Side-chain substitutions in a nanobody designed against a Bradyrhizobium TfuA-like protein

The target is a TfuA-like core domain-containing protein from Bradyrhizobium, possibly one domain of it: MNRPDAAAPIADPVASPRMIVFAGPSITESEMRKHAVATYAAPVRRGDLADLDDYDTVVIVDGEFGQSLSVSPKEILGLLARGKTVIGASSMGALRASELDRSGMLGIGWVYDYFRRSVVRRDADVALVYSPFDMKPITVPMVDLEYWMEGASRAGLISRPDRARLLKAGRSIFFADRTPDRLMEALHRAVGASMLKTLLAFSDGVVPDVKSRDAVEAVRFGASRSARARDQG

The starting binder is a nanobody (VHH): DVQLVESGGGLVQAGGSLRLSCAASGFTVGSFGMEWGRQAPGKGREWVSGIRSPAGTIAYASSVKGRFTISRDNAKNTLYLQMNNLKPEDTALYYCAKGLVSYSGSYYWGQGTQVTVSS

In silico complex, binder last:
């Protein structure tokens, strides 16, 4: 049995799009295609950025974590030096953009802003388990909980101490075990049934998927920027 | 040399039961996240159930919750899927998969075992 191969795009005799999107659990190919004509590639790995001469715009959403597998800042700086537009959002892309935005990488979305304002950037906050069969999340990443609690706090629904208890409860669950059921049990224990019901009503009965929201925004931004560049020559 | 071999599929009447097995070699089943998925004729692949490592946290797709049970036997290095109250829409090729890193998209996959549920 073999692992899925690295997310290199397959050469295609049809006219190639000038934008490539590296993604997985944050945005599906079918969802991306609602917003842009672009090459869809699997989560970015170290080495995947070497042969992108056919692309003007590179959107990094999802990537492999791990020191030997993760795309390096140096690889992204190389793309920037060659004049490519490089956009990051949602997951690995948001983390890299928060590190490299002063070097010309473009960060898009709530997760990017979250990393920018954080004293300590925790790559574990974007970690989740997702299905290899359909790329759907199995667990809830801490960034979804952080996004949810920020929204609830801004809406005046929770106090600062309640927010702290809710975030601590979620963070105490190892990311690979943070299924929706486990998360709801921990939140219920932290703040009780009445508060949890209020939080769920605020979010239409679900934990928000901020990584997906950001990925759509990044794809739209990339497509718009690529079109303007072509028009101005 | 990681290998995953699924077995236990077959033809069964609606309402019946089957137990699928996934015999693993080249690694210890209890040390990794393990998944069951399926692909119905003409459909995309879908996740069915998984068991996390080391805590053993279990999750199910809503379409099978209450009818299917995932388990593992570390002594036999085998993952199982007990399927009860089978429906024609459960007809599919069933696969098991082994994860490398829980938030990585890297998995090793078996060849699958066919389940056919007649009405």

Numbering is sequential along each chain rather than by an antibody scheme. All structures and binding outcomes here are computed predictions, and none is an assay measurement.

The site consists mainly of target loops. Target Pro132 and Phe133 form a nonpolar patch, covered between them by binder Glu35, Ala97 and Tyr107 and framework residues Arg45, Trp47, Tyr95 and Trp109. The binder's CDR3 loop reaches a second patch around target Phe65, Ala127, Leu128 and Phe175. Binder Thr57, in CDR2, hydrogen-bonds to target Asp177 and Arg182, and framework Lys65 forms a salt bridge with target Asp181. Each variant is compared with the parent sequence, meaning the best design at that point.

Ser106→Leu, in CDR3, gives a far poorer predicted binder. The serine hydrogen-bonds to target Arg45, whereas the leucine variant cannot be placed reliably on the target. Leucine removes the hydroxyl and adds bulk, and either change could be responsible.

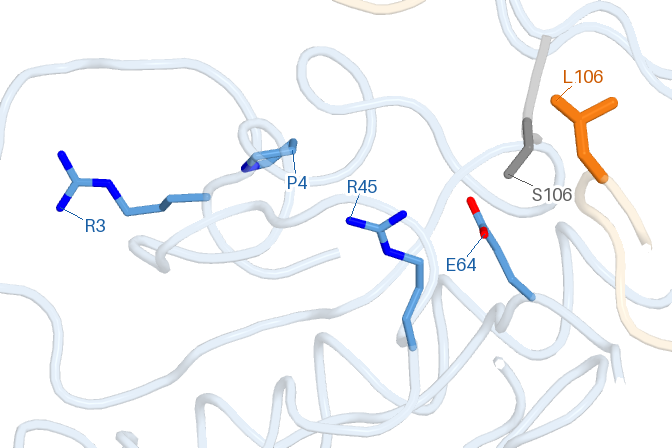
Ser106→Leu near target Arg3, Pro4, Arg45 and Glu64, with the old side chain gray, the new one orange and target residues blue. In every panel, a dashed line is a polar contact in that particular model; the description keeps to bonds found in a majority of the models.

Ser106→Tyr underperforms by a wide margin in silico, also leaving the binding mode uncertain. Tyrosine has a hydroxyl but holds it much farther from the backbone, probably too far to reproduce the bond to target Arg45. Ser106 stays.

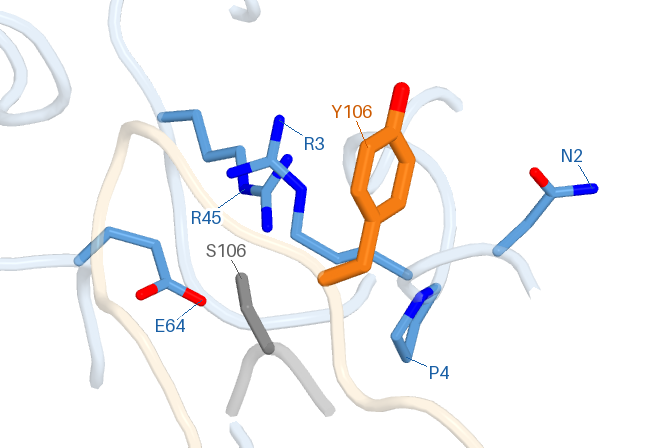
Ser106→Tyr, overlaid on the parent pose, near target Arg3, Arg45 and Glu64.

Tyr103→Arg, in CDR3, is predicted to be very harmful. The tyrosine lies against target Phe65, Ala127, Leu128 and Phe175, and no dependable complex emerges with arginine. A flexible, charged side chain is likely a poor substitute for a ring on this hydrophobic surface.

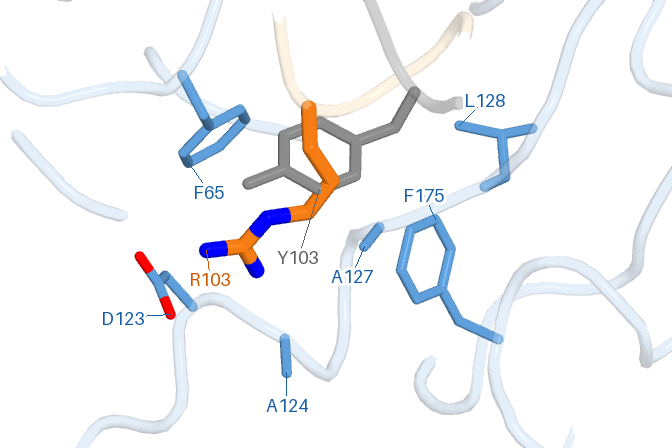
Tyr103→Arg among target Phe65, Ala127, Leu128 and Phe175.

With Ala97→Trp, at the base of CDR3, the modelled interface deteriorates sharply. The alanine methyl touches target Phe133, which several framework side chains also surround. The variant has no well-defined pose, plausibly because the indole takes up space that the target ring needs.

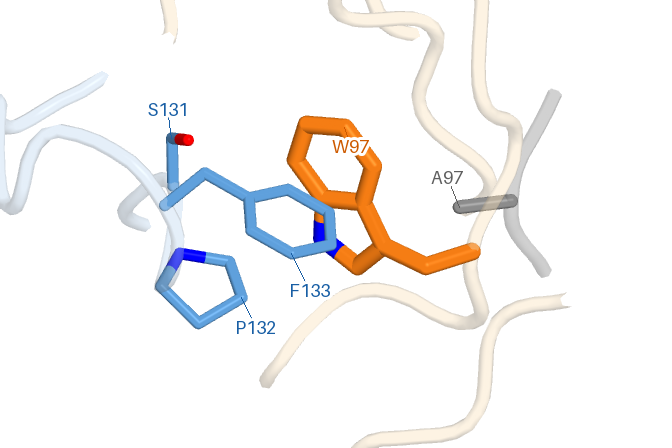
Ala97→Trp beside target Ser131, Pro132 and Phe133.

Tyr107→Ser, in CDR3, yields a better predicted binder and becomes the parent sequence. Both side chains contact target Pro132, so the gains appear elsewhere in the loop. Binder Leu100 acquires a backbone-to-backbone hydrogen bond with target Tyr130, while binder Val101 and Ser102 come to rest against target Phe175 and Ala127, respectively. Removing the large ring may let CDR3 settle more closely along the target.

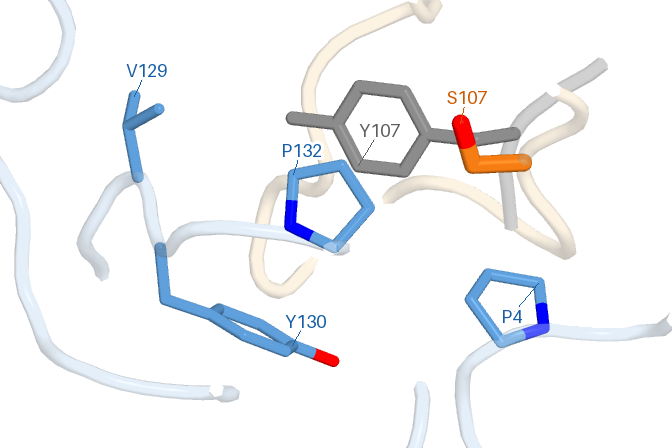
Tyr107→Ser with target Pro4, Val129, Tyr130 and Pro132.

Tyr103→Val greatly underperforms this new parent in silico. Here the tyrosine contacts target Phe65 and Ala127 and hydrogen-bonds to target Asp123, while the valine variant lacks a trustworthy pose. Taken with the arginine result, this suggests that neither length nor hydrophobicity suffices alone, although the roles of the ring and its hydroxyl are not separated.

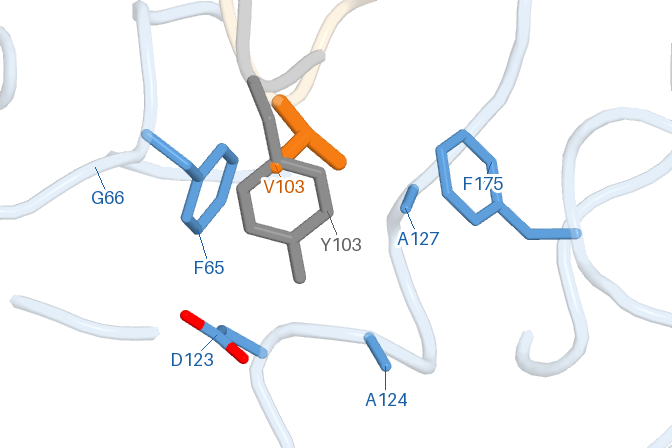
Tyr103→Val among target Phe65, Asp123, Ala127 and Phe175.

Ala97→Leu is predicted to be strongly harmful. The alanine contact with target Phe133 gives way to an uncertain arrangement of the two chains. Leucine is nonpolar and smaller than tryptophan, so the two results together point to very little spare room at this position.

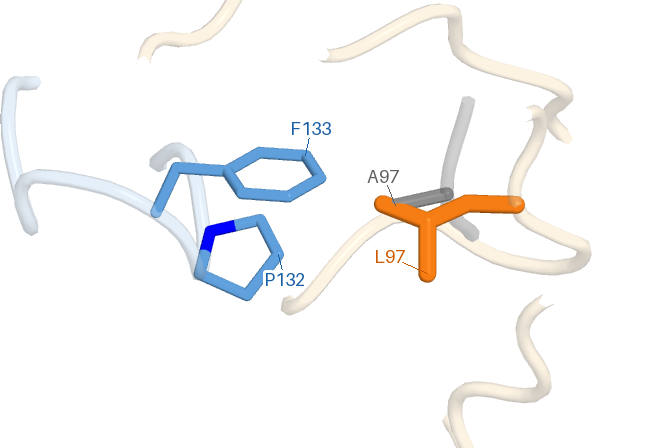
Ala97→Leu beside target Pro132 and Phe133.

A far poorer predicted binder results from Leu100→Arg, in CDR3. Besides its backbone bond to target Tyr130, the leucine lies against that residue and target Pro132. The arginine variant cannot be positioned with confidence. Since arginine could in principle make the same backbone bond, the likelier problem is a long, charged side chain on a largely nonpolar surface.

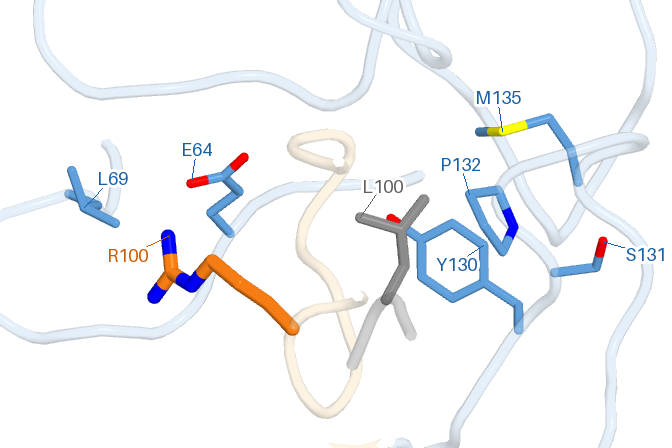
Leu100→Arg, overlaid on the parent pose, with target Tyr130, Pro132 and Met135.

The modelled interface deteriorates severely with Val101→Ile, in CDR3. Valine contacts target Val129 and Phe175, whereas isoleucine keeps only Phe175. The extra carbon may displace a closely fitted loop, but the one lost contact does not fully explain so large an effect.

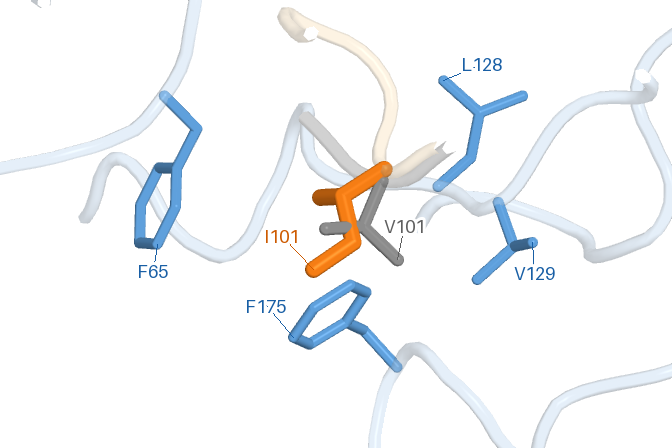
Val101→Ile near target Phe65, Leu128, Val129 and Phe175.

Ser104→Lys, in CDR3, underperforms in silico. Both residues only graze target Glu64, so the added positive charge gains no salt bridge. Elsewhere, packing is lost between binder Thr57 and target Arg182, and between binder Tyr103 and target Ala127. The longer side chain may alter how the nanobody sits, and Ser104 is retained.

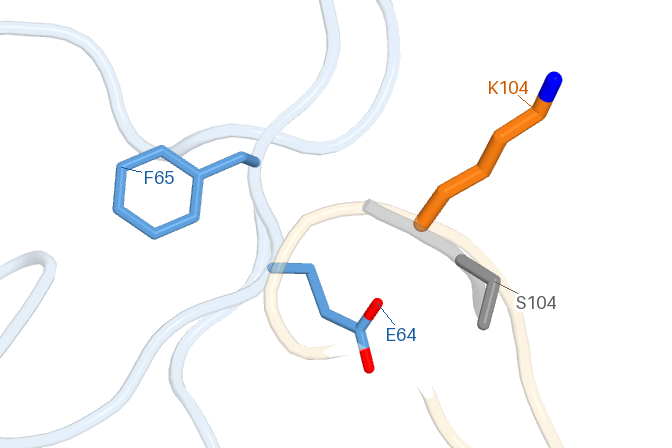
Ser104→Lys beside target Glu64 and Phe65.

Glu35→Tyr, in CDR1, makes a much poorer predicted binder. Glutamate rests against target Pro132, and with tyrosine the complex is no longer reliably defined. Aromatic rings often stack well on proline, but this one probably cannot fit among the binder residues already gathered there.

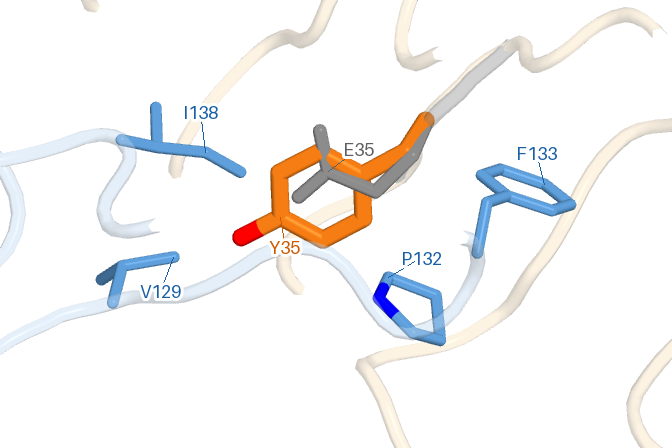
Glu35→Tyr, overlaid on the parent pose, with target Val129, Pro132, Phe133 and Ile138.

Tyr108→Leu, in CDR3, is predicted to be harmful. Neither the parent's tyrosine nor the leucine holds a persistent target contact, yet binder Ser102 loses its packing against target Ala127. Direct contacts at position 108 do not explain the result; the tyrosine may help to shape the loop.

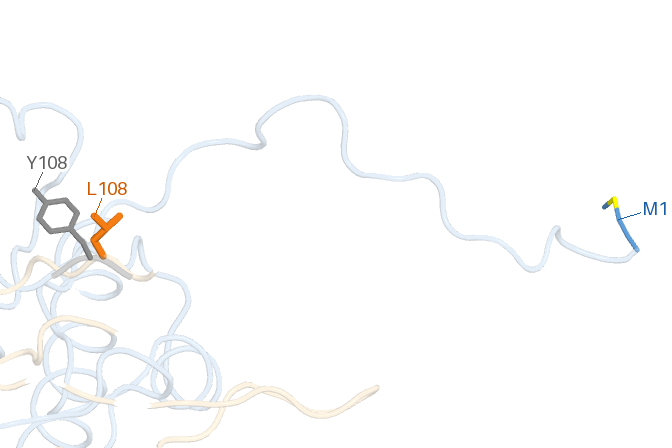
Tyr108→Leu with target Met1.

Gly105→Arg, in CDR3, is predicted to be harmless but no improvement, and the parent sequence is unchanged. Glycine only brushes target Glu64 and Leu69. The arginine contacts target Ala42 and Arg45, hydrogen-bonds to the backbone of target Pro43 and forms a salt bridge with target Asp48, while its own backbone bonds to target Glu64. It also brings a positive charge close to target Arg45. That repulsion, with the cost of ordering a long side chain, may cancel the new interactions.

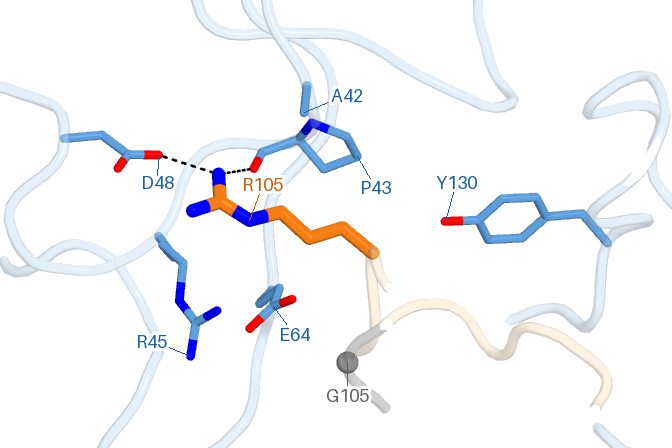
Gly105→Arg, with the parent overlaid on the new pose, near target Ala42, Pro43, Arg45, Asp48 and Glu64.

Ser102→Phe, in CDR3, underperforms heavily in silico. The serine makes backbone-to-backbone hydrogen bonds with target Phe65 and Leu128, touches target Ala127, and bonds through its hydroxyl to the Leu128 backbone. No reliable pose is found with phenylalanine, which lacks the hydroxyl and is probably too large for such a close approach of the main chains.

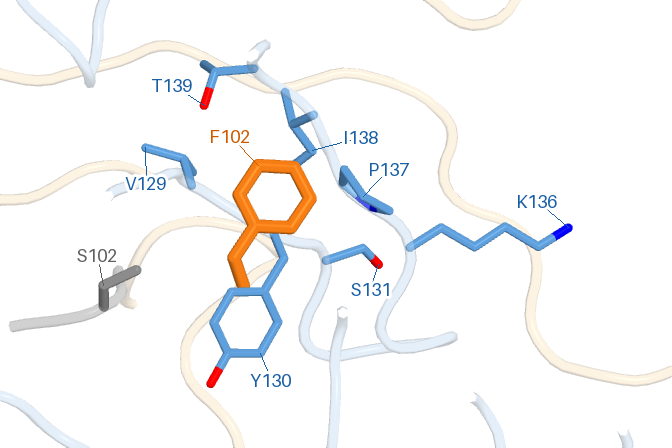
Ser102→Phe, overlaid on the parent pose, with target Val129, Tyr130, Ser131 and Ile138.

With Arg52→Ile, in CDR2, the modelled interface improves, and the substitution is carried forward. Arginine lies against target Ala176, whereas isoleucine meets target Ile138. The neighbouring binder Ser53 takes over the Ala176 contact and hydrogen-bonds to target Asp177. In CDR3, the Gly105 backbone gains a bond to target Glu64, although Val101 loses contact with target Phe175. A compact hydrophobic residue appears to suit Ile138 while letting CDR2 approach the target more closely.

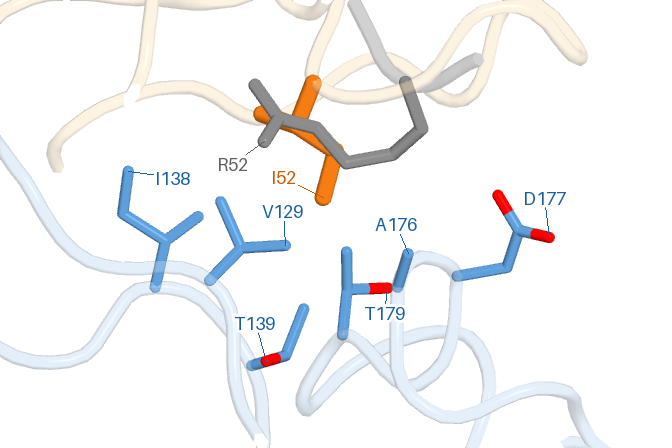
Arg52→Ile among target Val129, Ile138, Ala176 and Asp177.

Val101→Ser outperforms the updated parent sequence in silico and is kept. In that parent, valine makes only glancing contact with target Leu128, Val129 and Tyr130; serine sits against Val129. Binder Ala97 also gains contact with target Pro132, and the binder Gly105 backbone bonds to target Arg45. The serine shows no hydrogen bond of its own to the target, so its smaller size is the likelier benefit. This agrees with the isoleucine result, though that variant has a different parent.

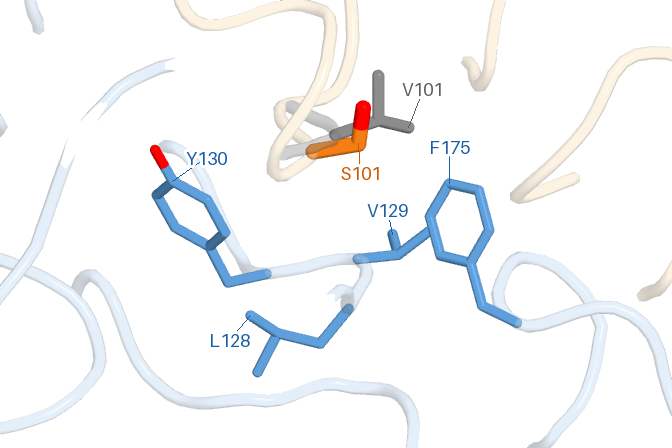
Val101→Ser beside target Leu128, Val129, Tyr130 and Phe175.

The best design overall combines Tyr107→Ser, Arg52→Ile and Val101→Ser. It is a far better predicted binder than the starting design, and its interface is modelled with confidence.

Its sequence is: DVQLVESGGGLVQAGGSLRLSCAASGFTVGSFGMEWGRQAPGKGREWVSGIISPAGTIAYASSVKGRFTISRDNAKNTLYLQMNNLKPEDTALYYCAKGLSSYSGSSYWGQGTQVTVSS

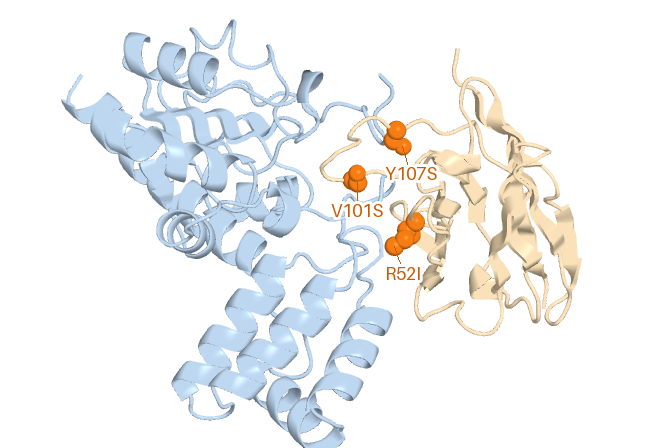
The final complex, with the target pale blue, the binder pale orange and the substituted side chains Ile52, Ser101 and Ser107 as orange spheres.

The predictions favor a binder that encloses target Pro132 and Phe133 without crowding them. Binder Glu35, Ala97, Leu100 and framework Arg45, Tyr95 and Trp109 carry this part of the interface, with a very small residue preferred at 97 and a nonpolar one at 100. Nearby, hydrophobic Trp47 and Ile52 cover target Ile138. Binder Ser53, Thr57 and Lys65 supply polar partners for target Asp177, Arg182 and Asp181, although these three positions and the other framework residues are untested by substitution.

In CDR3, the predictions favor a loop that lies close enough for the backbone at 100 and 102 to pair with target Tyr130, Phe65 and Leu128. Serine is preferred to the larger residues compared at 101, 102, 104, 106 and 107, even though the last three have no steady target contact in the final model. Tyrosine is preferred at 103, where it meets target Phe65, Ala127 and Phe175 and bonds to target Asp123, and at 108, where its role may be indirect. The changes to avoid are added bulk at binder positions 35, 97, 101, 102 and 106, and long, positively charged side chains at 100, 103 and 104.